Scientist: The target is UPF0102 protein HY074_12455, from a Deltaproteobacteria bacterium: MEKKPDLKPGPSTRERGLAAELLVRRHLVAGGFAFIESNFYWKGGELDLIFLDQAGVLVFVEVRSAADDSAWLRYTVSGAKQRRLINTALRYRMIRDFARRLPYRFDMAWVEGTRVEHWKNVLMT

The starting design is an 82-residue minibinder: MSADDRAYLRILEDGRRDLREVIAELERARREGLSFPEVRERLGMGAVVVDPFEPPEPIDQRIRQLERAVANYERMIERVLA

Modelled complex:
């Protein structure tokens, strides 16, 4: 019998993603951002983290990590992903009245272990 | 005040509170003589990619930056309440 007991599996992809998002949230709040909400979903698109920056700009932050199967694309956003992010953000701004008139941008946060890289303005809008 | 204004106000007030908590932790760390990298670990802020040719940010500089952010949130709160 070579089968190991399955008593304590490691964290799932979802659990690792939530941990990375929490680390990014703490990092950005400590840098002066106000957290609004996470995981806004609309029609197959998702916004990971949503903040105001120190000047009141609405910031949509995409979280990427080395543990994510998509880590191979850490510095790129495919055309299809970019379109989904933009469309979901436009819907967000229509649904949240406070957001409709705010300036906005897209940032990316890369997580590796406990390290956070924050990349501002990663989409051409 | 509309429901959307109340939701936005809550976001601003929570942000201000969180920033004030970070400032308080930084002030404690300053009294203890900690460097900013030591504080970053203590606060669970995560490491950032650091330019090795740039000195670490002093705690006082971060506190002033956060105090300016609090002031900005105060002005935004006042605009909502006006």
């Amino acid at each position: 019998m070579e089968k190991k007991p399955d008593l304590k599996p490691g964290p799932s992809t979802r659990e690792r993603g939530l941990a990375a998002e929490l680390l990014v949230r703490r990092h950005l709040v400590a840098g002066g951002f106000a957290f609004i909400e996470s995981n806004f979903y609309w029609k197959g698109g998702e916004l990971d983290l949503i903040f105001l920056d120190q000047a009141g700009v609405l910031v949509f932050v995409e979280v990427r990590s080395a543990a994510d199967d998509s880590a191979w694309l850490r510095y790129t956003v495919s055309g299809a992903k970019q379109r989904r992010l933009i469309n979901t953000a436009l819907r967000y701004r229509m649904i949240r009245d406070f957001a409709r008139r705010l300036p906005y941008r897209f940032d990316m946060a890369w997580v590796e272990g406990t390290r956070v890289e924050h990349w501002k303005n990663v989409l051409m809008t | 005040m509309s429901a959307d204004d109340r939701a936005y106000l809550r976001i601003l007030e929570d942000g201000r509170r969180d920033l004030r908590e970070v400032i308080a932790e930084l002030e404690r760390a300053r009294r203890e003589g900690l460097s900013f990298p030591e504080v970053r670990e203590r606060l669970g802020m995560g490491a950032v990619v650091v330019d090795p040719f740039e000195p670490p940010e002093p705690i006082d500089q971060r506190i002033r930056q956060l105090e300016r952010a609090v002031a900005n949130y105060e002005r935004m709160i006042e605009r909502v309440l006006a």

Where do they meet?

Colleague: The site spans the target's helical stretch from Leu23 to Gly31, the strand and loop residues around Ala34 and Gln54, and patches near Phe98 and Arg115. The binder meets it mainly with its first and third helices and a loop. All structures and binding effects here are computed, with no experimental measurements behind them.

Scientist: The first candidate is p.Leu12Asn, in the binder's first helix, where leucine grazes target Leu52. What happens?

Colleague: It is predicted to bind worse, and no reliable pose emerges. A polar amide may be a poor substitute for leucine in supporting the helix's packing.

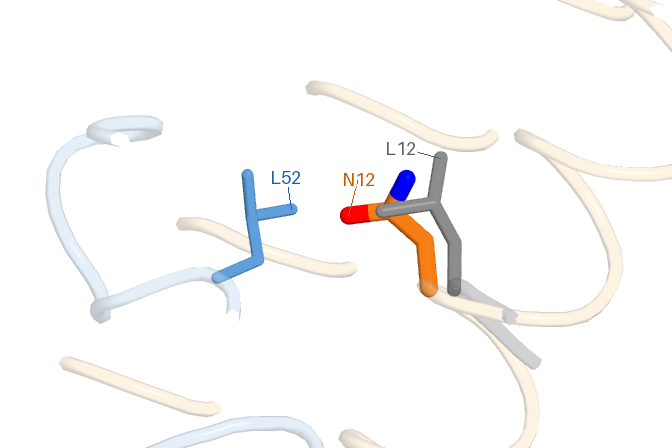
The p.Leu12Asn site beside target Leu52, with the old side chain gray, the new one orange and target residues blue. Here and below, any dashes link polar atoms that lie close in one sampled model; the text counts only contacts that most of the models share.

Scientist: What about p.Val49Pro? That loop valine only brushes target Val116.

Colleague: The mutation is predicted to be beneficial and enters the working design. Proline rests against target Arg115 and Glu117, and its ring may hold the loop in a shape that suits this strand.

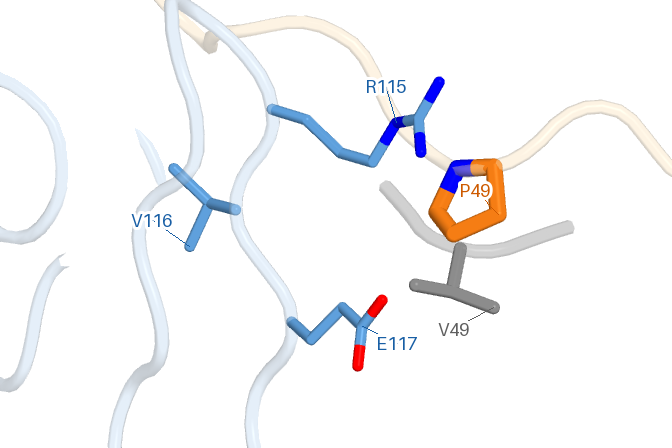
Close-up of p.Val49Pro with target Arg115, Val116 and Glu117.

Scientist: In the first helix, Val22 sits against target Ala30. How does p.Val22Ser fare?

Colleague: It is far less likely to bind, by the model, with no dependable placement. Serine is smaller and polar, so it probably leaves a gap in the hydrophobic cover over Ala30.

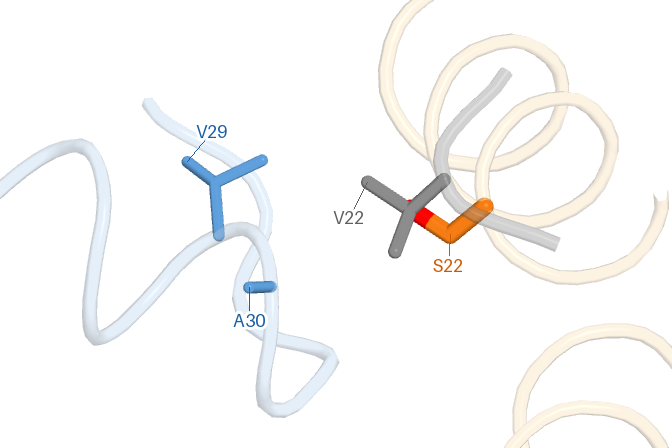
Close-up of p.Val22Ser with target Val29 and Ala30.

Scientist: In the third helix, Asn72 hydrogen-bonds to the backbone of target Gln54. And p.Asn72His?

Colleague: That is computed to be strongly unfavorable, and the pose becomes uncertain. Histidine can form hydrogen bonds too, but its ring may be too bulky beside this target loop.

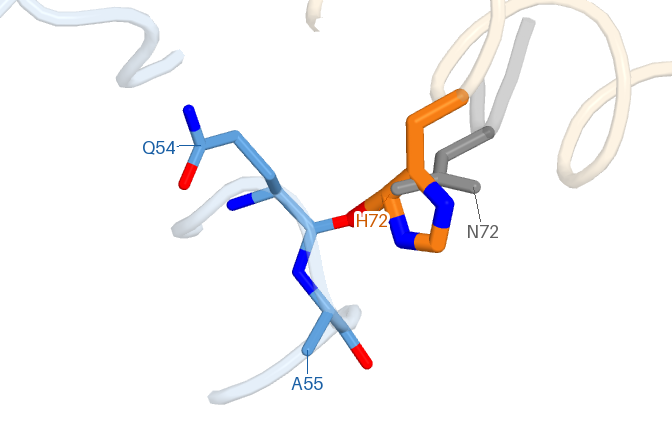
Close-up of p.Asn72His with target Gln54 and Ala55.

Scientist: Its neighbor Tyr73 lies on target Ala34 and hydrogen-bonds to the backbone of Ala34, Leu52 and Asp53. What does p.Tyr73Phe do?

Colleague: This candidate is predicted to bind much better and becomes the working design. The hydrogen bonds go, while the ring stays on Ala34 and also meets target Gln54. Burying a hydroxyl means stripping away its water, and perhaps those bonds do not repay that cost.

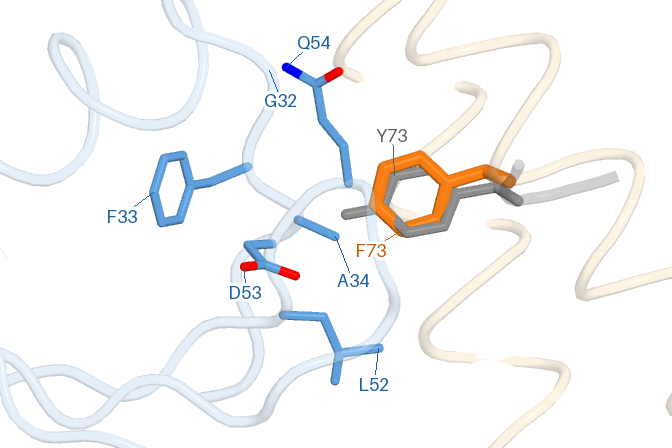
Close-up of p.Tyr73Phe with target residues including Ala34, Leu52, Asp53 and Gln54.

Scientist: Asp14, in the first helix, has no lasting contact with the target. Does p.Asp14Glu matter?

Colleague: It is predicted to be neutral and is not kept. Glutamate finds no steady partner either. A salt bridge appears between binder Asp5 and target Arg101, without a clear gain overall.

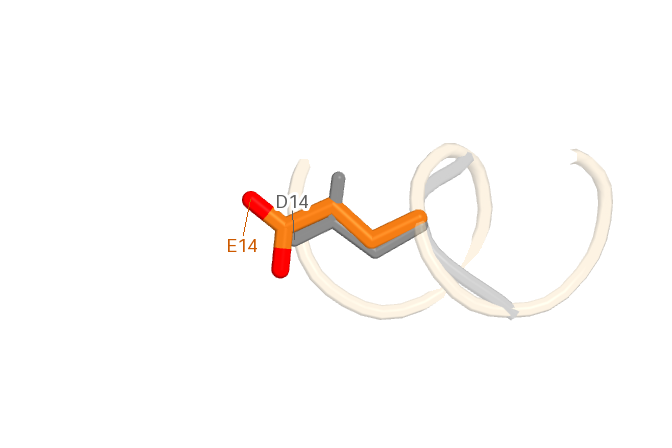
Close-up of p.Asp14Glu, with no target residue near enough to draw.

Scientist: Back at Leu12, with its light touch on target Leu52, what about p.Leu12Phe?

Colleague: The prediction is much worse binding, with no trustworthy pose. Since both a polar side chain and a larger hydrophobic one lose ground, leucine's size and shape probably matter, perhaps for packing within the binder.

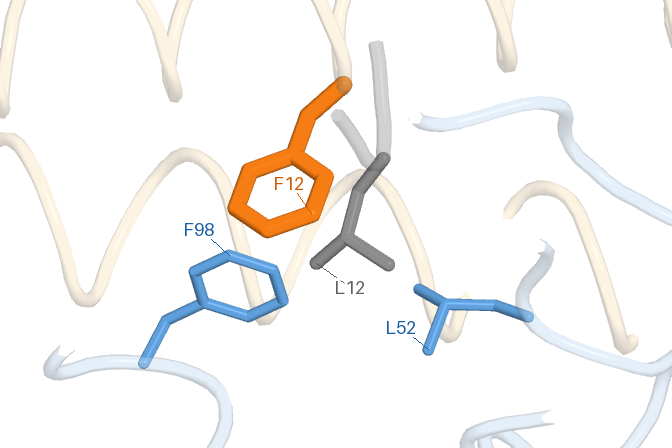
Close-up of p.Leu12Phe with target Leu52 and Phe98.

Scientist: In the current working design, Asn72 makes only glancing contact with target Gln54. How about p.Asn72Tyr?

Colleague: It is predicted to be deleterious. Tyrosine lies along target Gln54, Ala55 and Gly56, and hydrogen-bonds to the backbone of Ala55 and Gly56. However, binder Tyr8, Phe73 and Met76 lose their contacts with target Leu102, Gln54 and Ala55, respectively. As with histidine, a ring here may crowd the interface.

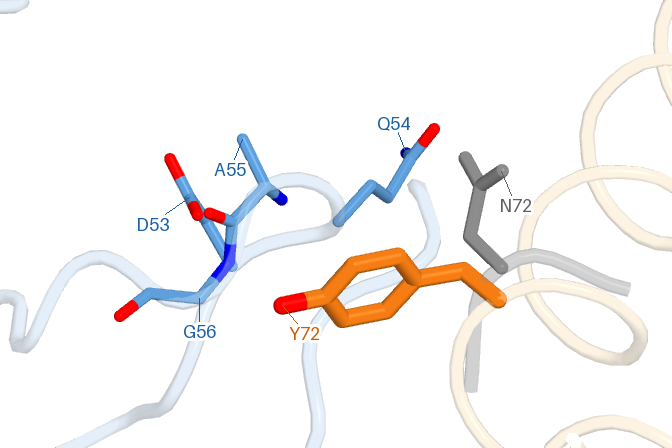
Close-up of p.Asn72Tyr with target Asp53, Gln54, Ala55 and Gly56.

Scientist: Near the start of the first helix, Asp4 rests on target Asp97. What comes of p.Asp4Phe?

Colleague: Predicted binding is about the same, so aspartate stays. Phenylalanine also rests on Asp97, while binder Met76 loses touch with target Ala55 and Gly56. Removing an acid from beside another acid brings no evident net benefit.

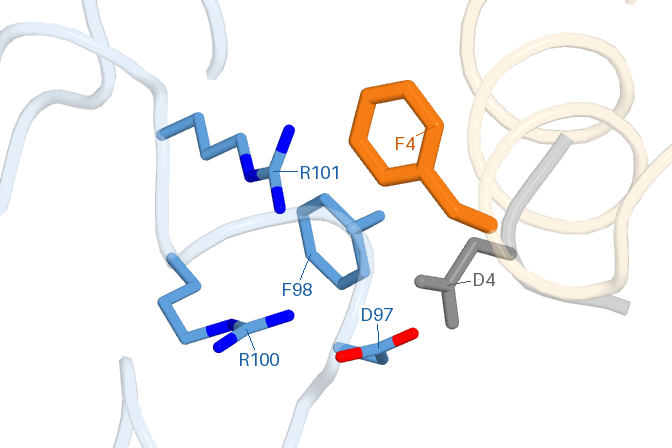
Close-up of p.Asp4Phe with target Asp97, Phe98, Arg100 and Arg101.

Scientist: Further along that helix, Asp18 just reaches target Val29. And p.Asp18Glu?

Colleague: This is computed to be favorable and joins the working design. Glutamate forms a salt bridge with target Arg25 and packs against Val29, probably because its extra methylene supplies the reach. Elsewhere, binder Asp5 pairs with target Arg101, and binder Leu66 and Ala69 settle against target Ala30 and Gly32.

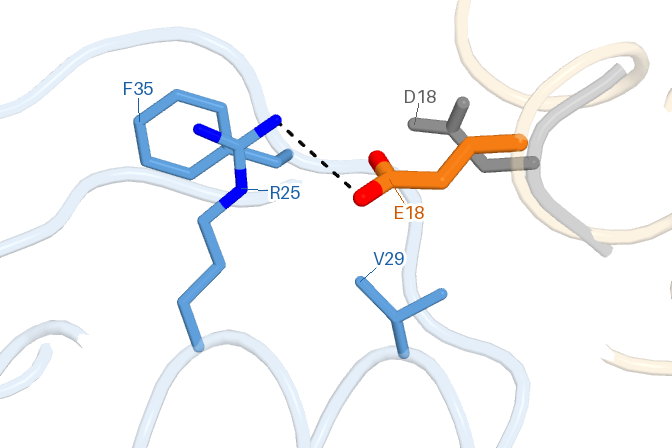
Close-up of p.Asp18Glu with target Arg25, Val29 and Phe35.

Scientist: The backbone of Gly46, in the binder's loop, hydrogen-bonds to target His27. What follows from p.Gly46Val?

Colleague: The candidate is less likely to bind, by the model. Valine only skims target His27, Arg115 and Val116. Binder Arg40 and Met45 also lose their hydrogen bonds to His27, and the Asp5 salt bridge goes. The loop may need a backbone shape that glycine adopts easily and branched valine resists.

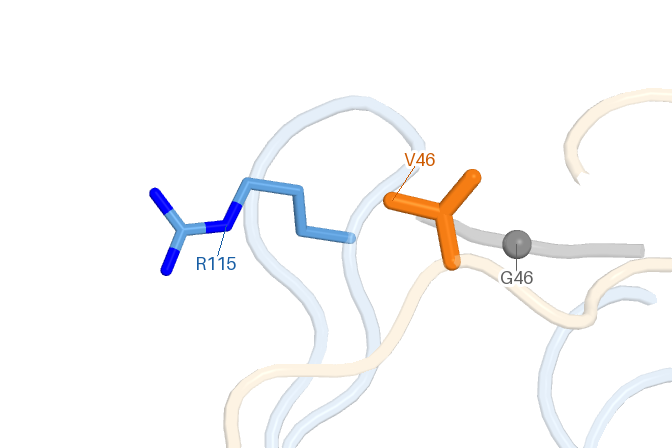
Close-up of p.Gly46Val with target Arg115, the old binder laid onto the new pose.

Scientist: Next door, Ala47 makes backbone-to-backbone hydrogen bonds with target Thr114 and Val116 and leans on Arg115. What about p.Ala47Val?

Colleague: The computed effect is neutral, and alanine remains. Valine preserves those interactions and adds packing on Thr114. The backbone pairing probably matters more here than the side chain.

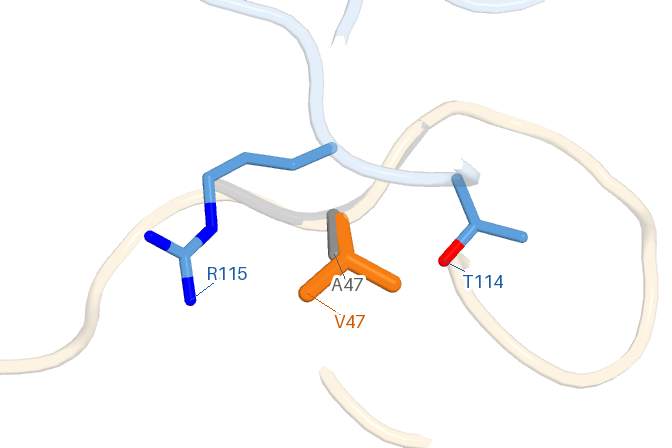
Close-up of p.Ala47Val with target Thr114 and Arg115.

Scientist: Binder Glu18 now pairs with target Arg25 and touches Val29. How does p.Glu18Arg do?

Colleague: It is predicted to bind far worse, and the model cannot place it with confidence. Reversing the charge likely turns attraction to Arg25 into repulsion.

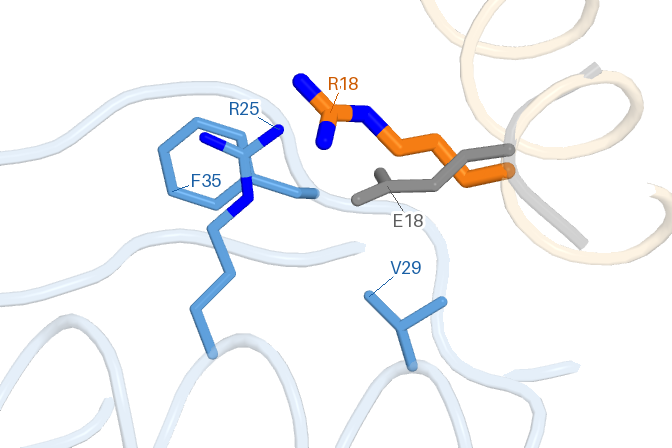
Close-up of p.Glu18Arg with target Arg25, Val29 and Phe35, the variant laid onto the earlier design's pose.

Scientist: Leu66, in the third helix, is packed against target Ala30. What happens with p.Leu66Phe?

Colleague: The mutation is predicted to be strongly deleterious, leaving no reliable pose. The binder approaches the end of the target helix closely here, and there may be no room for a rigid aromatic ring.

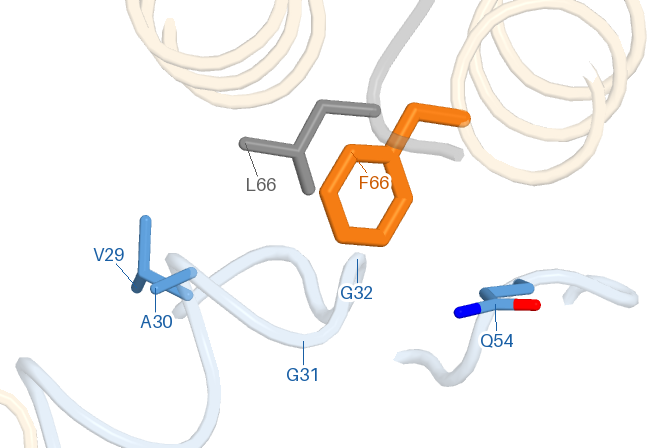
Close-up of p.Leu66Phe with target Val29, Ala30, Gly31, Gly32 and Gln54.

Scientist: Glu25, in the first helix, forms a salt bridge with target Arg26. And p.Glu25Tyr?

Colleague: Binding is predicted to be worse. Tyrosine makes no stable target contact, and hydrogen bonds from binder Arg40 to target His27 and binder Ala47 to target Val116 disappear. The charge pair may help position this side of the binder.

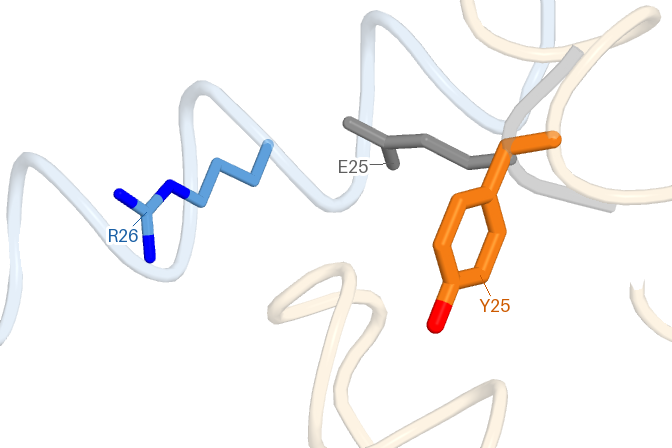
Close-up of p.Glu25Tyr with target Arg26.

Scientist: Binder Asp4 now lies against target Asp97 and Phe98, hydrogen-bonds to the Phe98 backbone and forms a salt bridge with Arg101. What does p.Asp4Ser change?

Colleague: Predicted binding hardly moves, and the mutation is not adopted. Serine keeps the Asp97 contact and the hydrogen bond, and binder Tyr8 picks up target Leu52. Losing the salt bridge may be offset by relieving repulsion from Asp97, or, given the phenylalanine result, this position may simply be tolerant.

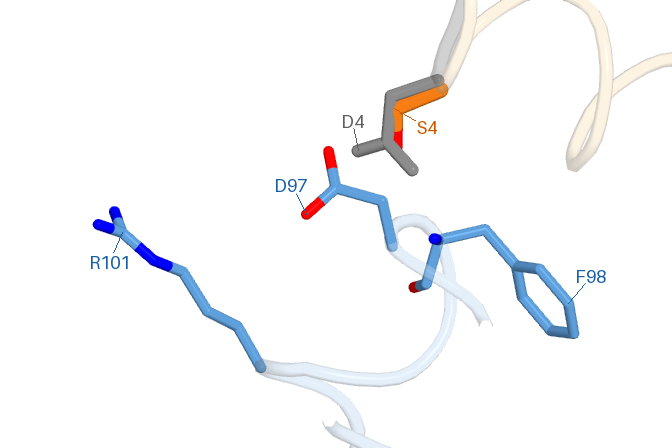
Close-up of p.Asp4Ser with target Asp97, Phe98 and Arg101.

Scientist: In the second helix, Phe36 scarcely touches target Ala30. How about p.Phe36Lys?

Colleague: That is computed to be unfavorable. Lysine has no steady target partner. Binder Asn72 gains a hydrogen bond to the target Gln54 backbone, but binder Arg40 and Met45 lose theirs to target His27, and binder Ala47 slips off target Arg115. The phenylalanine may support the fold that presents those residues.

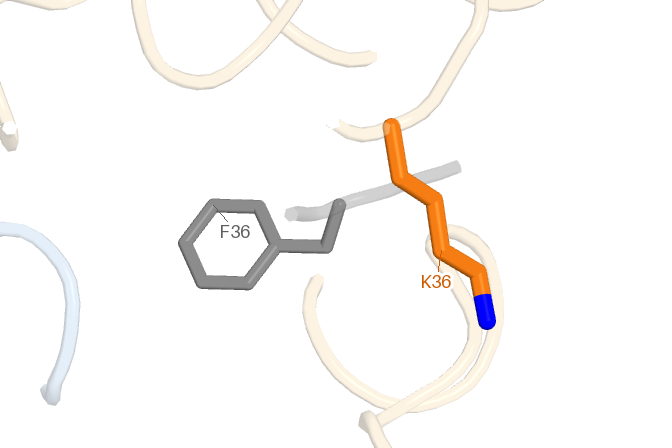
Close-up of p.Phe36Lys, the old binder laid onto the new pose, with no target residue near enough to draw.

Scientist: Return to Ala47, paired with the backbone of target Thr114 and Val116 and resting on Arg115. What about p.Ala47Ile?

Colleague: It is about as likely to bind, by the model, so the working design is unchanged. Isoleucine makes the same contacts. Like valine, it seems to be accommodated without adding much.

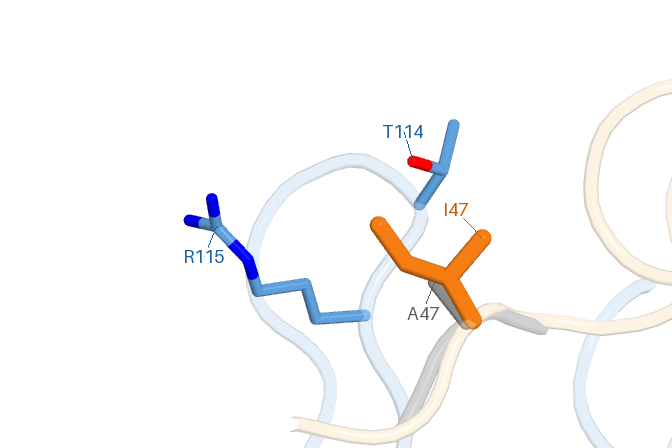
Close-up of p.Ala47Ile with target Thr114 and Arg115.

Scientist: Arg62, in the third helix, hydrogen-bonds to the backbone of target Ala30. What does p.Arg62Asp do?

Colleague: This candidate is predicted to bind much worse. Aspartate holds no steady target contact. Binder Tyr8 gains target Leu52, but binder Asp5, Arg40 and Ala47 lose target Arg101, His27 and Arg115, respectively. Arginine probably caps an exposed carbonyl at the end of the target helix, which a short, negative side chain cannot do.

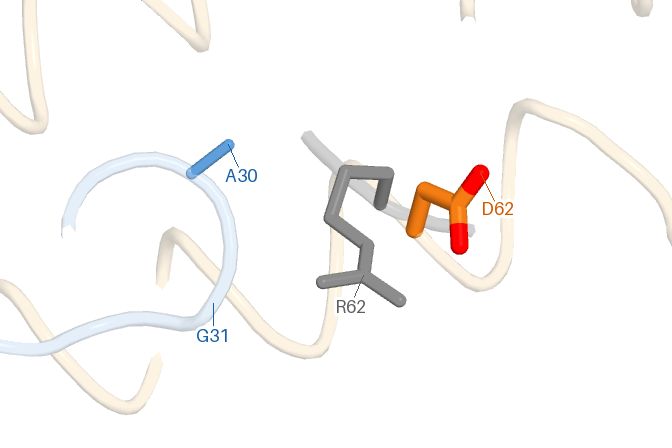
Close-up of p.Arg62Asp with target Ala30 and Gly31.

Scientist: Which design comes out best overall?

Colleague: The one combining p.Val49Pro, p.Tyr73Phe and p.Asp18Glu. It is predicted to bind far better than the starting design, with a confidently modelled interface. Its sequence is: MSADDRAYLRILEDGRRELREVIAELERARREGLSFPEVRERLGMGAVPVDPFEPPEPIDQRIRQLERAVANFERMIERVLA

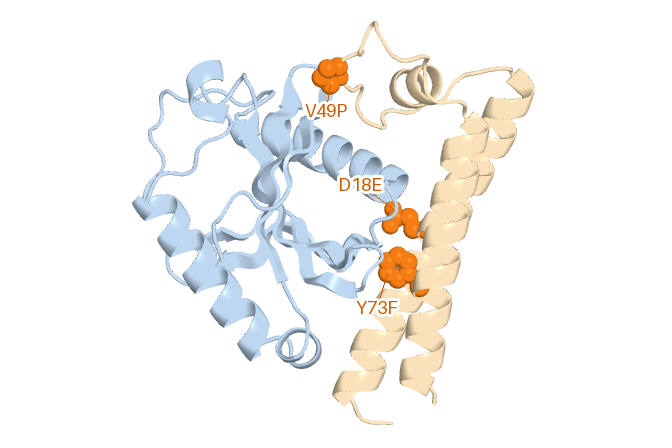
The final complex, with the target pale blue, the binder pale orange and side chains that differ from the start shown as orange spheres.

Scientist: So what does this target want from a binder?

Colleague: The predictions favor close nonpolar packing around target Ala30, from binder Val22 and Leu66, with Arg62 bonding to the target backbone. They favor phenylalanine over tyrosine at binder position 73, against target Ala34, Leu52 and Gln54, and a compact asparagine at 72. Target Arg25 and Arg26 are best met by binder glutamates at 18 and 25.

In the binder's loop, they favor glycine at 46, backbone pairing at 47 and proline at 49. Binder Leu12 and Phe36 are worth keeping despite their slight target contact, while positions 4, 14 and 47 tolerate the substitutions tried. The predictions argue against aromatic rings at 12, 25, 66 and 72, polar replacements at 12, 22 and 36, and charge reversals at 18 and 62.